The binder covered a surface of very short patch repair endonuclease, a bacterial DNA repair enzyme, made up of one face of a helix and the neighbouring loop and strand.

Target sequence: MKNSPVPEPRDPLTPQQRSERMSRIRSRDTKPEMCIRRLVHGMGYRYRLHRRGVPGTPDLVFSSRKKVIFVHGCFWHLHGCTHYKMPQTRREFWLKKLEANVQRDQRVLLELANLGWESLVIWECELRDVASLRNRIVDFLGSASKKRDTGKK

Starting minibinder, 74 residues: MKLSHKEVVERLRRIVEEAPPEEREEAIRELAKGVDDIVALILKRLALDLQTSRGDARSIVEAAARRIEELERQ

Predicted structure:
């Protein structure tokens, strides 16, 4: 639910704010995971948002392919990119939080692998190059199938 | 005695150039044992990224190396 604890925290949307967003579609207001879900759906893949028994609450689950996709915030998961700066105050506090996130990411990947799932991580900074992202998704998932009953939402 | 940031970066680049791909994660995790806390965390994240990204290992390692070098400049 409150899965966007980035340095730029965002308040939960009120009903009015949600209605206004739905009536005015703007890409800059869309969360990274929604961008990826729309991209993957437009590419013809079928996925689920939730699957019981799949560790880590992946953002997309491809059950028939036994694959998952995570969409990570770069700061919160300590991506090696240059699109954020490390905090200069309260460093011990932030190191503990970031270490917990890295350790959880490691544990989740091990659990998924032990259950036979393959994982792909997409970083928020990578949303800037959609063409590259499309190629990586095709390489990871393989060719899209023409099954249309689960590829929505 | 902990490794300097320059020594860490040099060892990281050597791991990519000399170690078989399947041994890189463990080599990086072992390197993380001899460094300070923030560098160790960066190396642990790097090991995870090499496991999951399937991207060019050199570019991933170079990004981490630049992050470590930036710590020196602070």
């Amino acid at each position: 639910m409150k899965n966007s604890p980035v340095p730029e925290p965002r308040d939960p949307l009120t009903p009015q704010q949600r209605s206004e967003r739905m009536s005015r579609i703007r890409s800059r207001d869309t969360k990274p995971e929604m961008c990826i879900r729309r991209l993957v759906h437009g590419m013809g893949y079928r996925y689920r948002l939730h699957r019981r028994g799949v560790p880590g609450t992946p953002d997309l689950v491809f059950s028939s392919r036994k694959k998952v996709i995570f969409v990570h915030g770069c700061f919160w998961h300590l991506h090696g990119c240059t699109h954020y700066k490390m905090p200069q105050t309260r460093r011990e506090f932030w190191l503990k939080k970031l270490e917990a996130n890295v350790q959880r990411d490691q544990r989740v990947l091990l659990e998924l692998a032990n259950l036979g799932w393959e994982s792909l991580v997409i970083w928020e900074c990578e949303l800037r190059d959609v063409a590259s992202l499309r190629n990586r998704i095709v390489d990871f998932l393989g060719s899209a199938s023409k099954k249309r009953d689960t590829g929505k939402k | 005695m902990k490794l300097s940031h320059k020594e860490v970066v040099e060892r990281l680049r050597r791991i990519v150039e000399e170690a078989p791909p399947e041994e890189r994660e463990e080599a990086i995790r072992e390197l993380a044992k001899g460094v300070d806390d923030i560098v160790a965390l960066i190396l642990k994240r790097l090991a995870l990224d090499l496991q999951t990204s399937r991207g060019d290992a050199r570019s991933i390692v170079e990004a981490a190396a630049r992050r470590i070098e930036e710590l020196e400049r602070q």

All structures and binding effects described here were computed, and none was measured. Each step made one or two replacements in the incumbent, the best design up to that point.

## Step 1: L48->P

Binder L48, in helix 3, rested against target D105 and Q106. The L48->P variant was predicted to bind far worse and was dropped. It had no reliable bound model, probably because proline, which lacks a backbone amide hydrogen, disrupted the main contact helix.

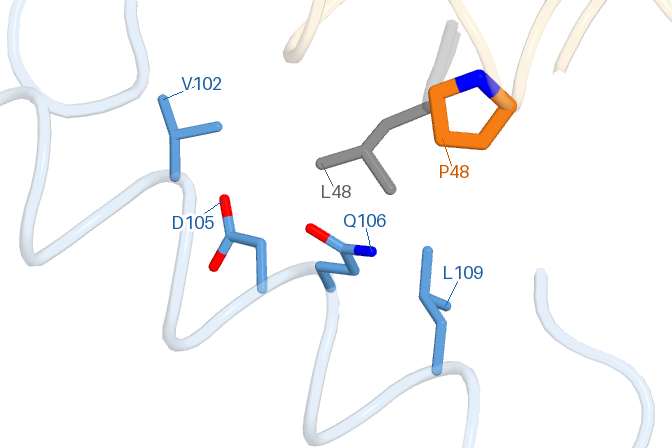
L48->P laid onto the earlier pose, with the old side chain gray, the new one orange, and target V102, D105, Q106 and L109 blue. Only one of the repeated predictions is pictured each time, with dashes for its possible hydrogen bonds; the text goes by what most predictions agree on, which may be fewer bonds.

## Step 2: R29->Q

Binder R29, in helix 2, grazed target Q106. The R29->Q variant's predicted affinity stayed about level with the incumbent's, and it was not kept. Glutamine made no lasting contact, suggesting that the arginine's touch had contributed little.

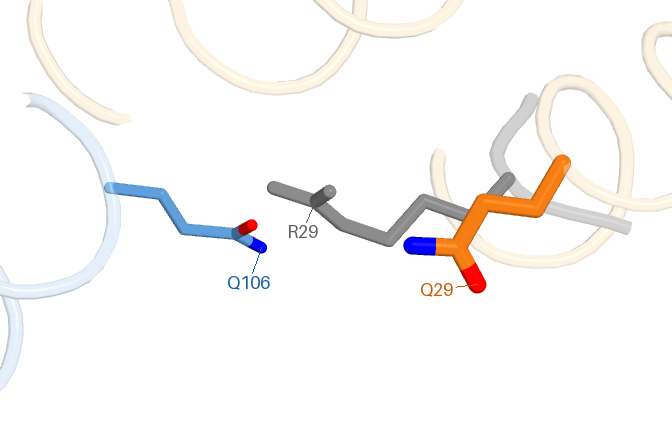
R29->Q with target Q106.

## Step 3: L41->T and R67->W

Binder L41, in helix 3, sat among target L78, L98, E99 and V102. R67, in helix 4, lay against target Y84 and hydrogen-bonded to the C81 backbone. With both replacements, the binder was expected to grip more loosely than the incumbent, which stayed.

T41 retained target L98 and E99, hydrogen-bonding to the latter, but lost L78 and V102. W67 met target L78, M86 and W94. Binder D49 gained contact with target W123, while R45 lost its bond to the target H77 backbone. Threonine may have been too small and polar for this largely hydrophobic patch, though either replacement could have been responsible.

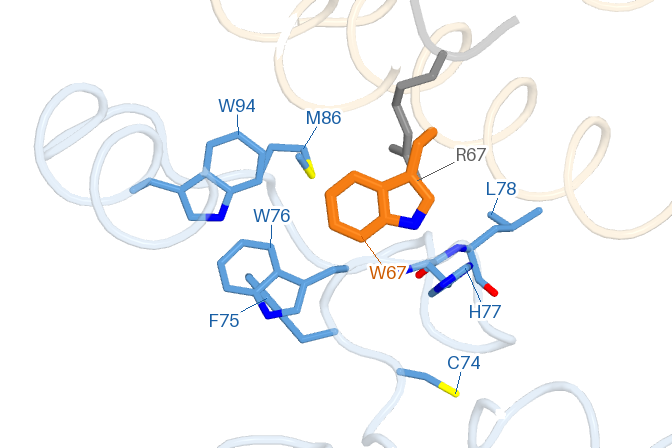
R67->W with nearby target residues, including L78, M86 and W94.

## Step 4: R54->G

Binder R54, in the loop after helix 3, had no persistent target contact. The R54->G variant was predicted to bind about as well and was set aside. Glycine only brushed target L120 and R136, so apparently little was lost or gained, although binder T52 now reached target V121.

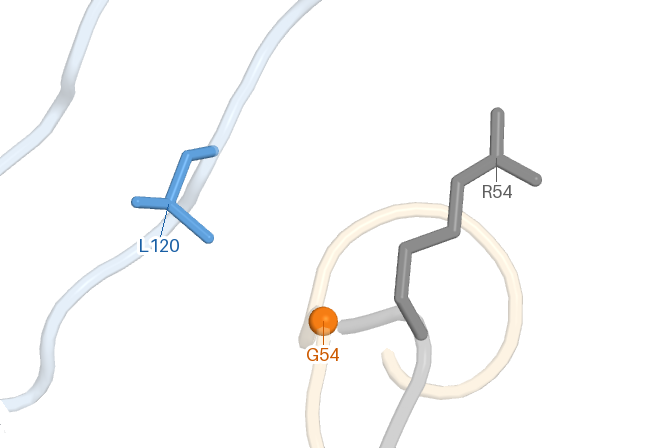
R54->G with target L120.

## Step 5: D49->N and E70->V

Binder D49, in helix 3, lightly touched target W123, and E70, in helix 4, skimmed target T82. The variant's computed affinity sank below the incumbent's, and the pair was rejected.

N49 settled against target W123, while V70 had no regular partner. Binder R45 and R54 gained packing against target D105 and F140, respectively, but L48 lost target D105 and R67 lost target C81 and Y84. Removing two negative charges may have repositioned the binder's arginines, but neither replacement was tested alone.

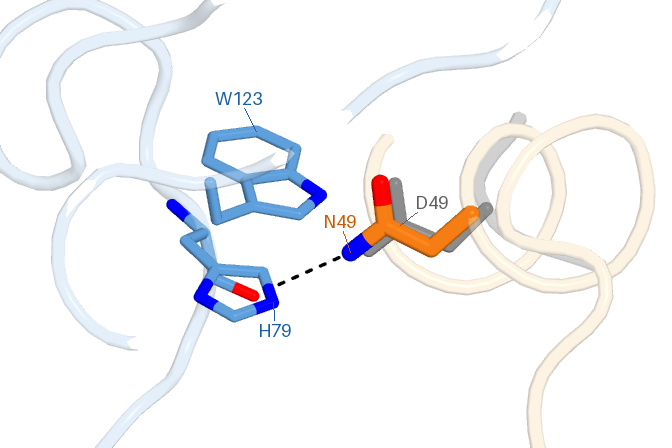
D49->N with target H79 and W123.

## Step 6: I38->L and A64->F

Binder I38, early in helix 3, lay against target M86 and L95, while A64, in helix 4, made no sustained contact. With both replacements, the binder was predicted to grip more tightly, and it became the incumbent.

L38 kept target L95, F64 grazed target G80, and binder K44 gained contact with target V102. Leucine may have suited the helix better, or phenylalanine may have adjusted the binder's own packing. The contacts did not clearly explain the gain.

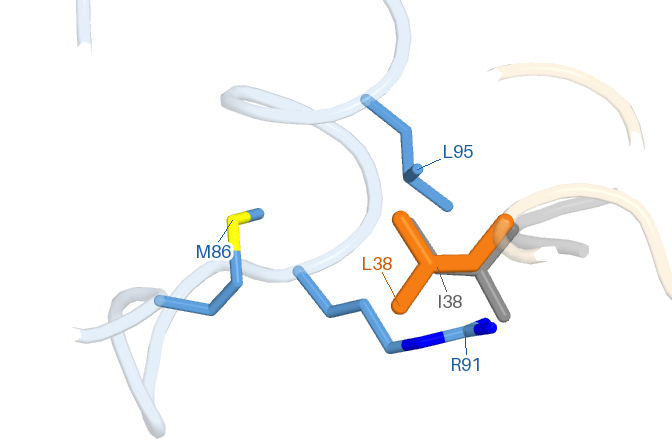
I38->L with target M86, R91 and L95.

## Step 7: S53->Q and A63->H

Binder loop residue S53 just reached target R136, and A63, in helix 4, brushed target G80. The variant was predicted to bind worse and was discarded.

Q53 hydrogen-bonded to the backbone of target S119 and V121 and leaned on L120 and V121, while H63 met target H79. Binder Q51 reached target L110, and R54 bonded to the target D139 backbone but approached the target's positive K67. Meanwhile, binder L41 and K44 lost target V102, and R45 lost target L78. Charge repulsion and poorer central packing may have outweighed the additions at the edge.

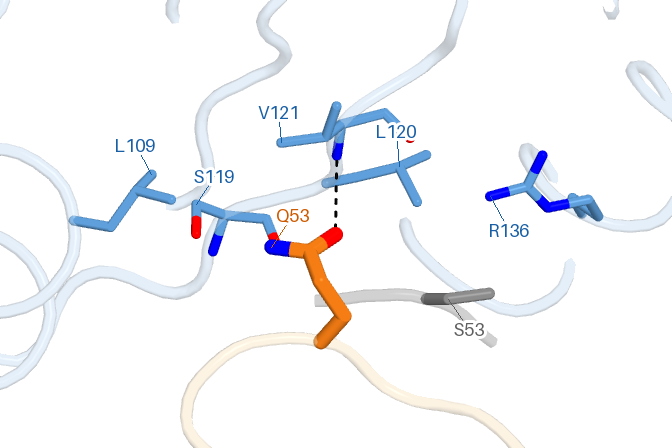
S53->Q with target L109, S119, L120, V121 and R136.

## Step 8: K44->T

Binder K44, in helix 3, touched target V102 and hydrogen-bonded to Q106. The K44->T variant's modelled affinity remained near the incumbent's, and lysine stayed. Threonine kept the packing without the hydrogen bond, suggesting that this bond was worth little.

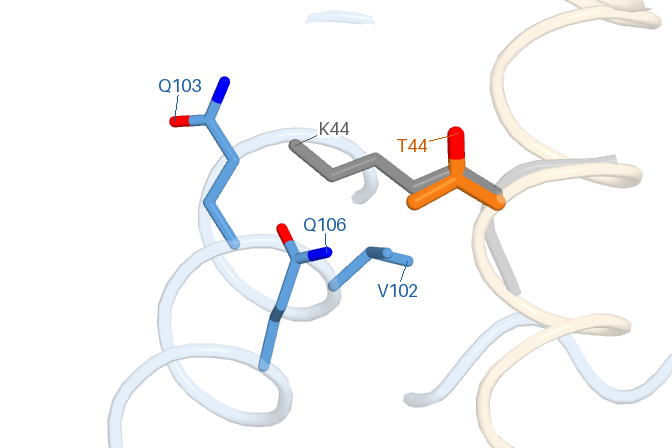
K44->T with target V102, Q103 and Q106.

## Step 9: L41->H and F64->A

Binder L41 nestled among target L78, L98, E99 and V102, while F64 skimmed target G80. Once both were replaced, the binder was expected to grip far more loosely, and the incumbent stood.

No dependable complex emerged. Alanine at position 64 had been tolerated in the starting design, so the likelier cause was polar histidine in a hydrophobic site, consistent with the threonine variant in step 3.

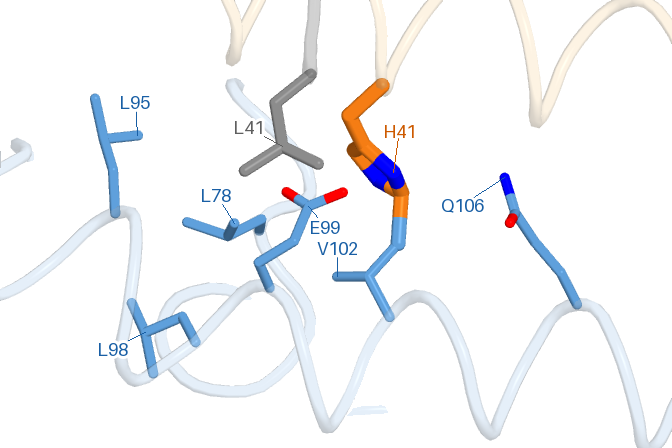
L41->H with surrounding target residues, including L78, L98, E99 and V102.

## Step 10: G55->K

Binder G55, in the loop after helix 3, had no stable target partner. The G55->K variant was predicted to bind far better and became the incumbent.

K55 formed a salt bridge with target E126 and lay along R136. Binder R54 also met target R136 and bonded to the D139 backbone, and binder E25 hydrogen-bonded to target Q106, although R45 lost target V102. The new charge pair probably anchored the loop, and replacing flexible glycine may have steadied it.

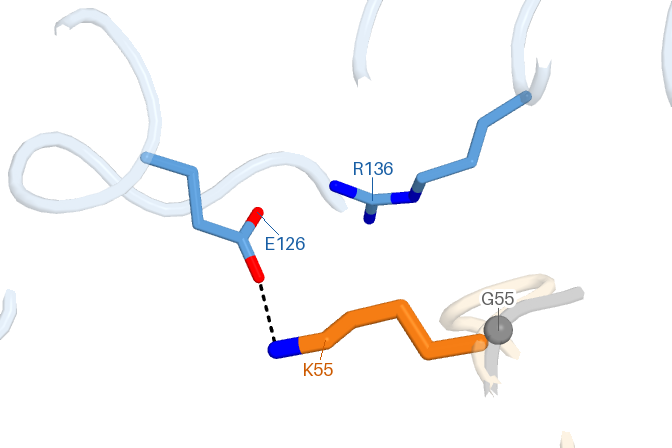
G55->K with target E126 and R136.

## Step 11: I42->R and K44->G

In helix 3, binder I42 rested on target L78, and K44 contacted target V102 and Q106. The variant's predicted affinity fell far below the incumbent's, and it was dropped. It could not be placed reliably on the target. Arginine may have brought charge into a hydrophobic contact, glycine may have weakened the helix, or both.

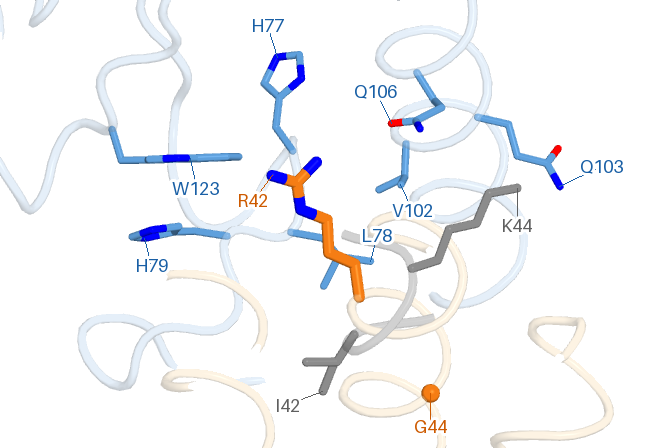
I42->R and K44->G with target residues including L78, V102 and Q106.

## Step 12: D37->L

Binder D37, near the start of helix 3, made only glancing contact with target L95. After D37->L, the binder was expected to hold far more loosely than the incumbent, so aspartate stayed.

The variant had no trustworthy bound structure, and so slight a contact did not explain the loss. Aspartate often stabilizes the beginning of a helix, so its role may have been structural.

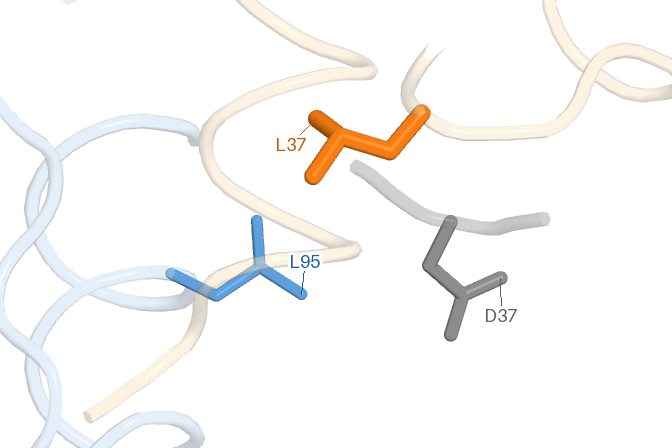
D37->L laid onto the earlier pose, with target L95.

## Step 13: R29->Q and I42->Y

Binder R29 now had no consistent contact, while I42 sat against target L78. The variant was predicted to bind about as well and was not adopted.

Q29 remained unengaged. Y42 kept target L78, added G80 and hydrogen-bonded to Y84, while binder L38 lost a contact with target M86 that the incumbent had regained. The larger ring apparently fitted, but may only have traded one contact for others.

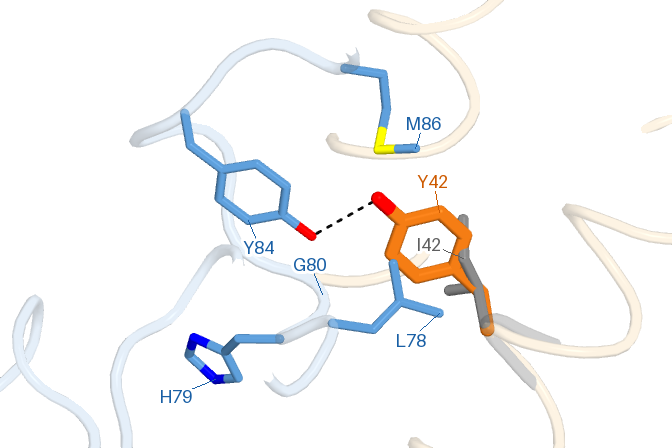
I42->Y with target L78, H79, G80, Y84 and M86.

## Step 14: L48->I and R54->G

Binder L48 touched target Q106 and L109. R54 by now formed salt bridges with target E118 and D139, bonded to the D139 backbone, and lay against L120, R136 and F140. The variant's computed affinity stayed roughly level, and the incumbent remained.

I48 kept only target Q106, G54 grazed target L120 and R136, and binder K44 lost its bond to target Q106. The lost contacts did not account for this outcome. Perhaps the cost of immobilizing and desolvating arginine had offset its interactions.

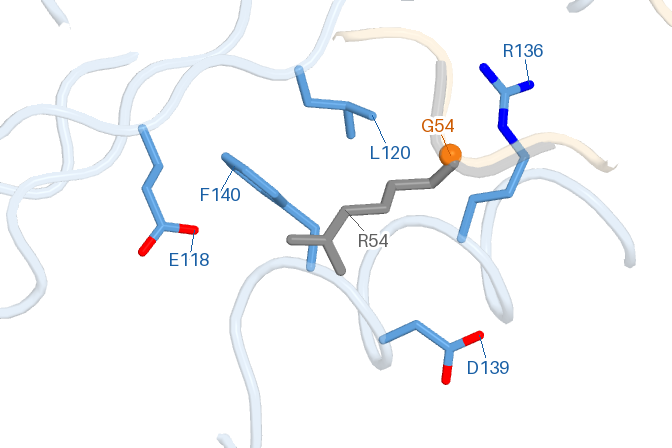
R54->G with target E118, L120, R136, D139 and F140.

## Step 15: Q51->K

Binder Q51, in helix 3, made no lasting contact. With Q51->K, the binder was expected to grip about as tightly as the incumbent, which was retained. Lysine found no partner either, which probably explained why the added charge did not help.

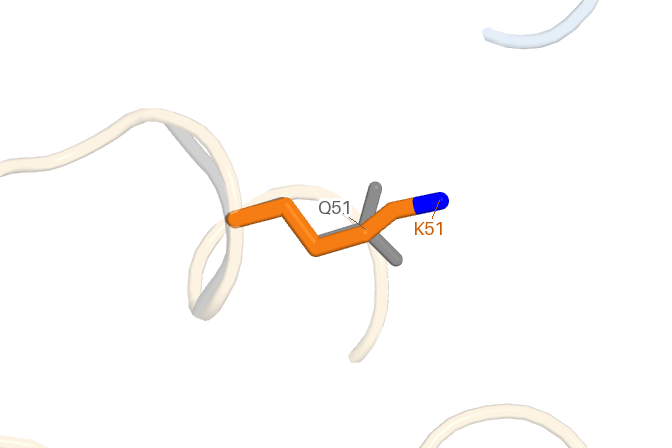
Q51->K, with no target residue near enough to draw.

## Step 16: I42->Y and L48->I

Binder I42 contacted target L78, and L48 contacted target Q106 and L109. The variant was predicted to bind about as well and was not carried forward.

Y42 again met target L78 and G80 and bonded to Y84, I48 kept only target Q106, and binder L38 lost target M86. Both positions seemed to tolerate these largely hydrophobic alternatives.

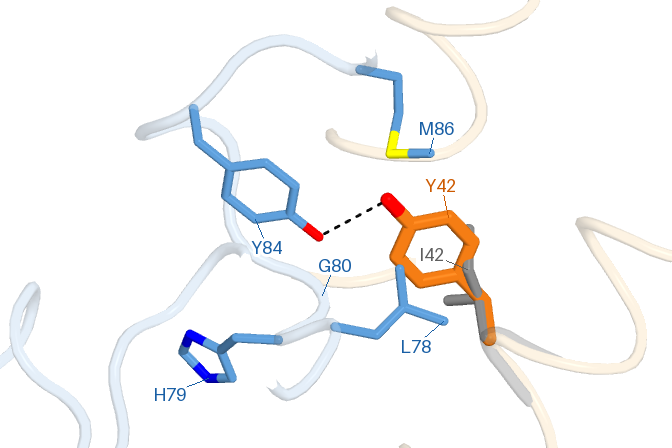
I42->Y beside target L78, H79, G80, Y84 and M86.

## The resulting design

The best design carried I38->L, A64->F and G55->K. It was predicted to bind far better than the start, with a confidently modelled interface.

Final sequence: MKLSHKEVVERLRRIVEEAPPEEREEAIRELAKGVDDLVALILKRLALDLQTSRKDARSIVEAFARRIEELERQ

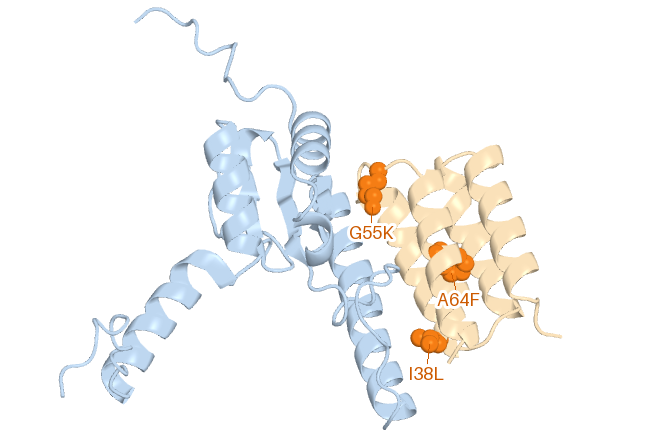
The final complex, with the target pale blue, the binder pale orange, and side chains that differ from the start as orange spheres.

## What the target wanted

The predictions favored an intact helix 3 with hydrophobic side chains: L38 against target M86 and L95, L41 among target L78, L98 and V102, isoleucine or tyrosine at 42, and leucine or isoleucine at 48. Positive residues were favored where they had partners, most clearly K55 with target E126. Binder R45 paired with target D105 and R67 held the target loop around C81, though neither was tested alone.

The predictions disfavored proline at 48 and leucine in place of D37. Variants with polar residues at 41, arginine at 42 plus glycine at 44, or both D49 and E70 neutralized also fared poorly, though all involved paired replacements. Extra edge contacts were not favored when they came with lost packing on target L78 and V102.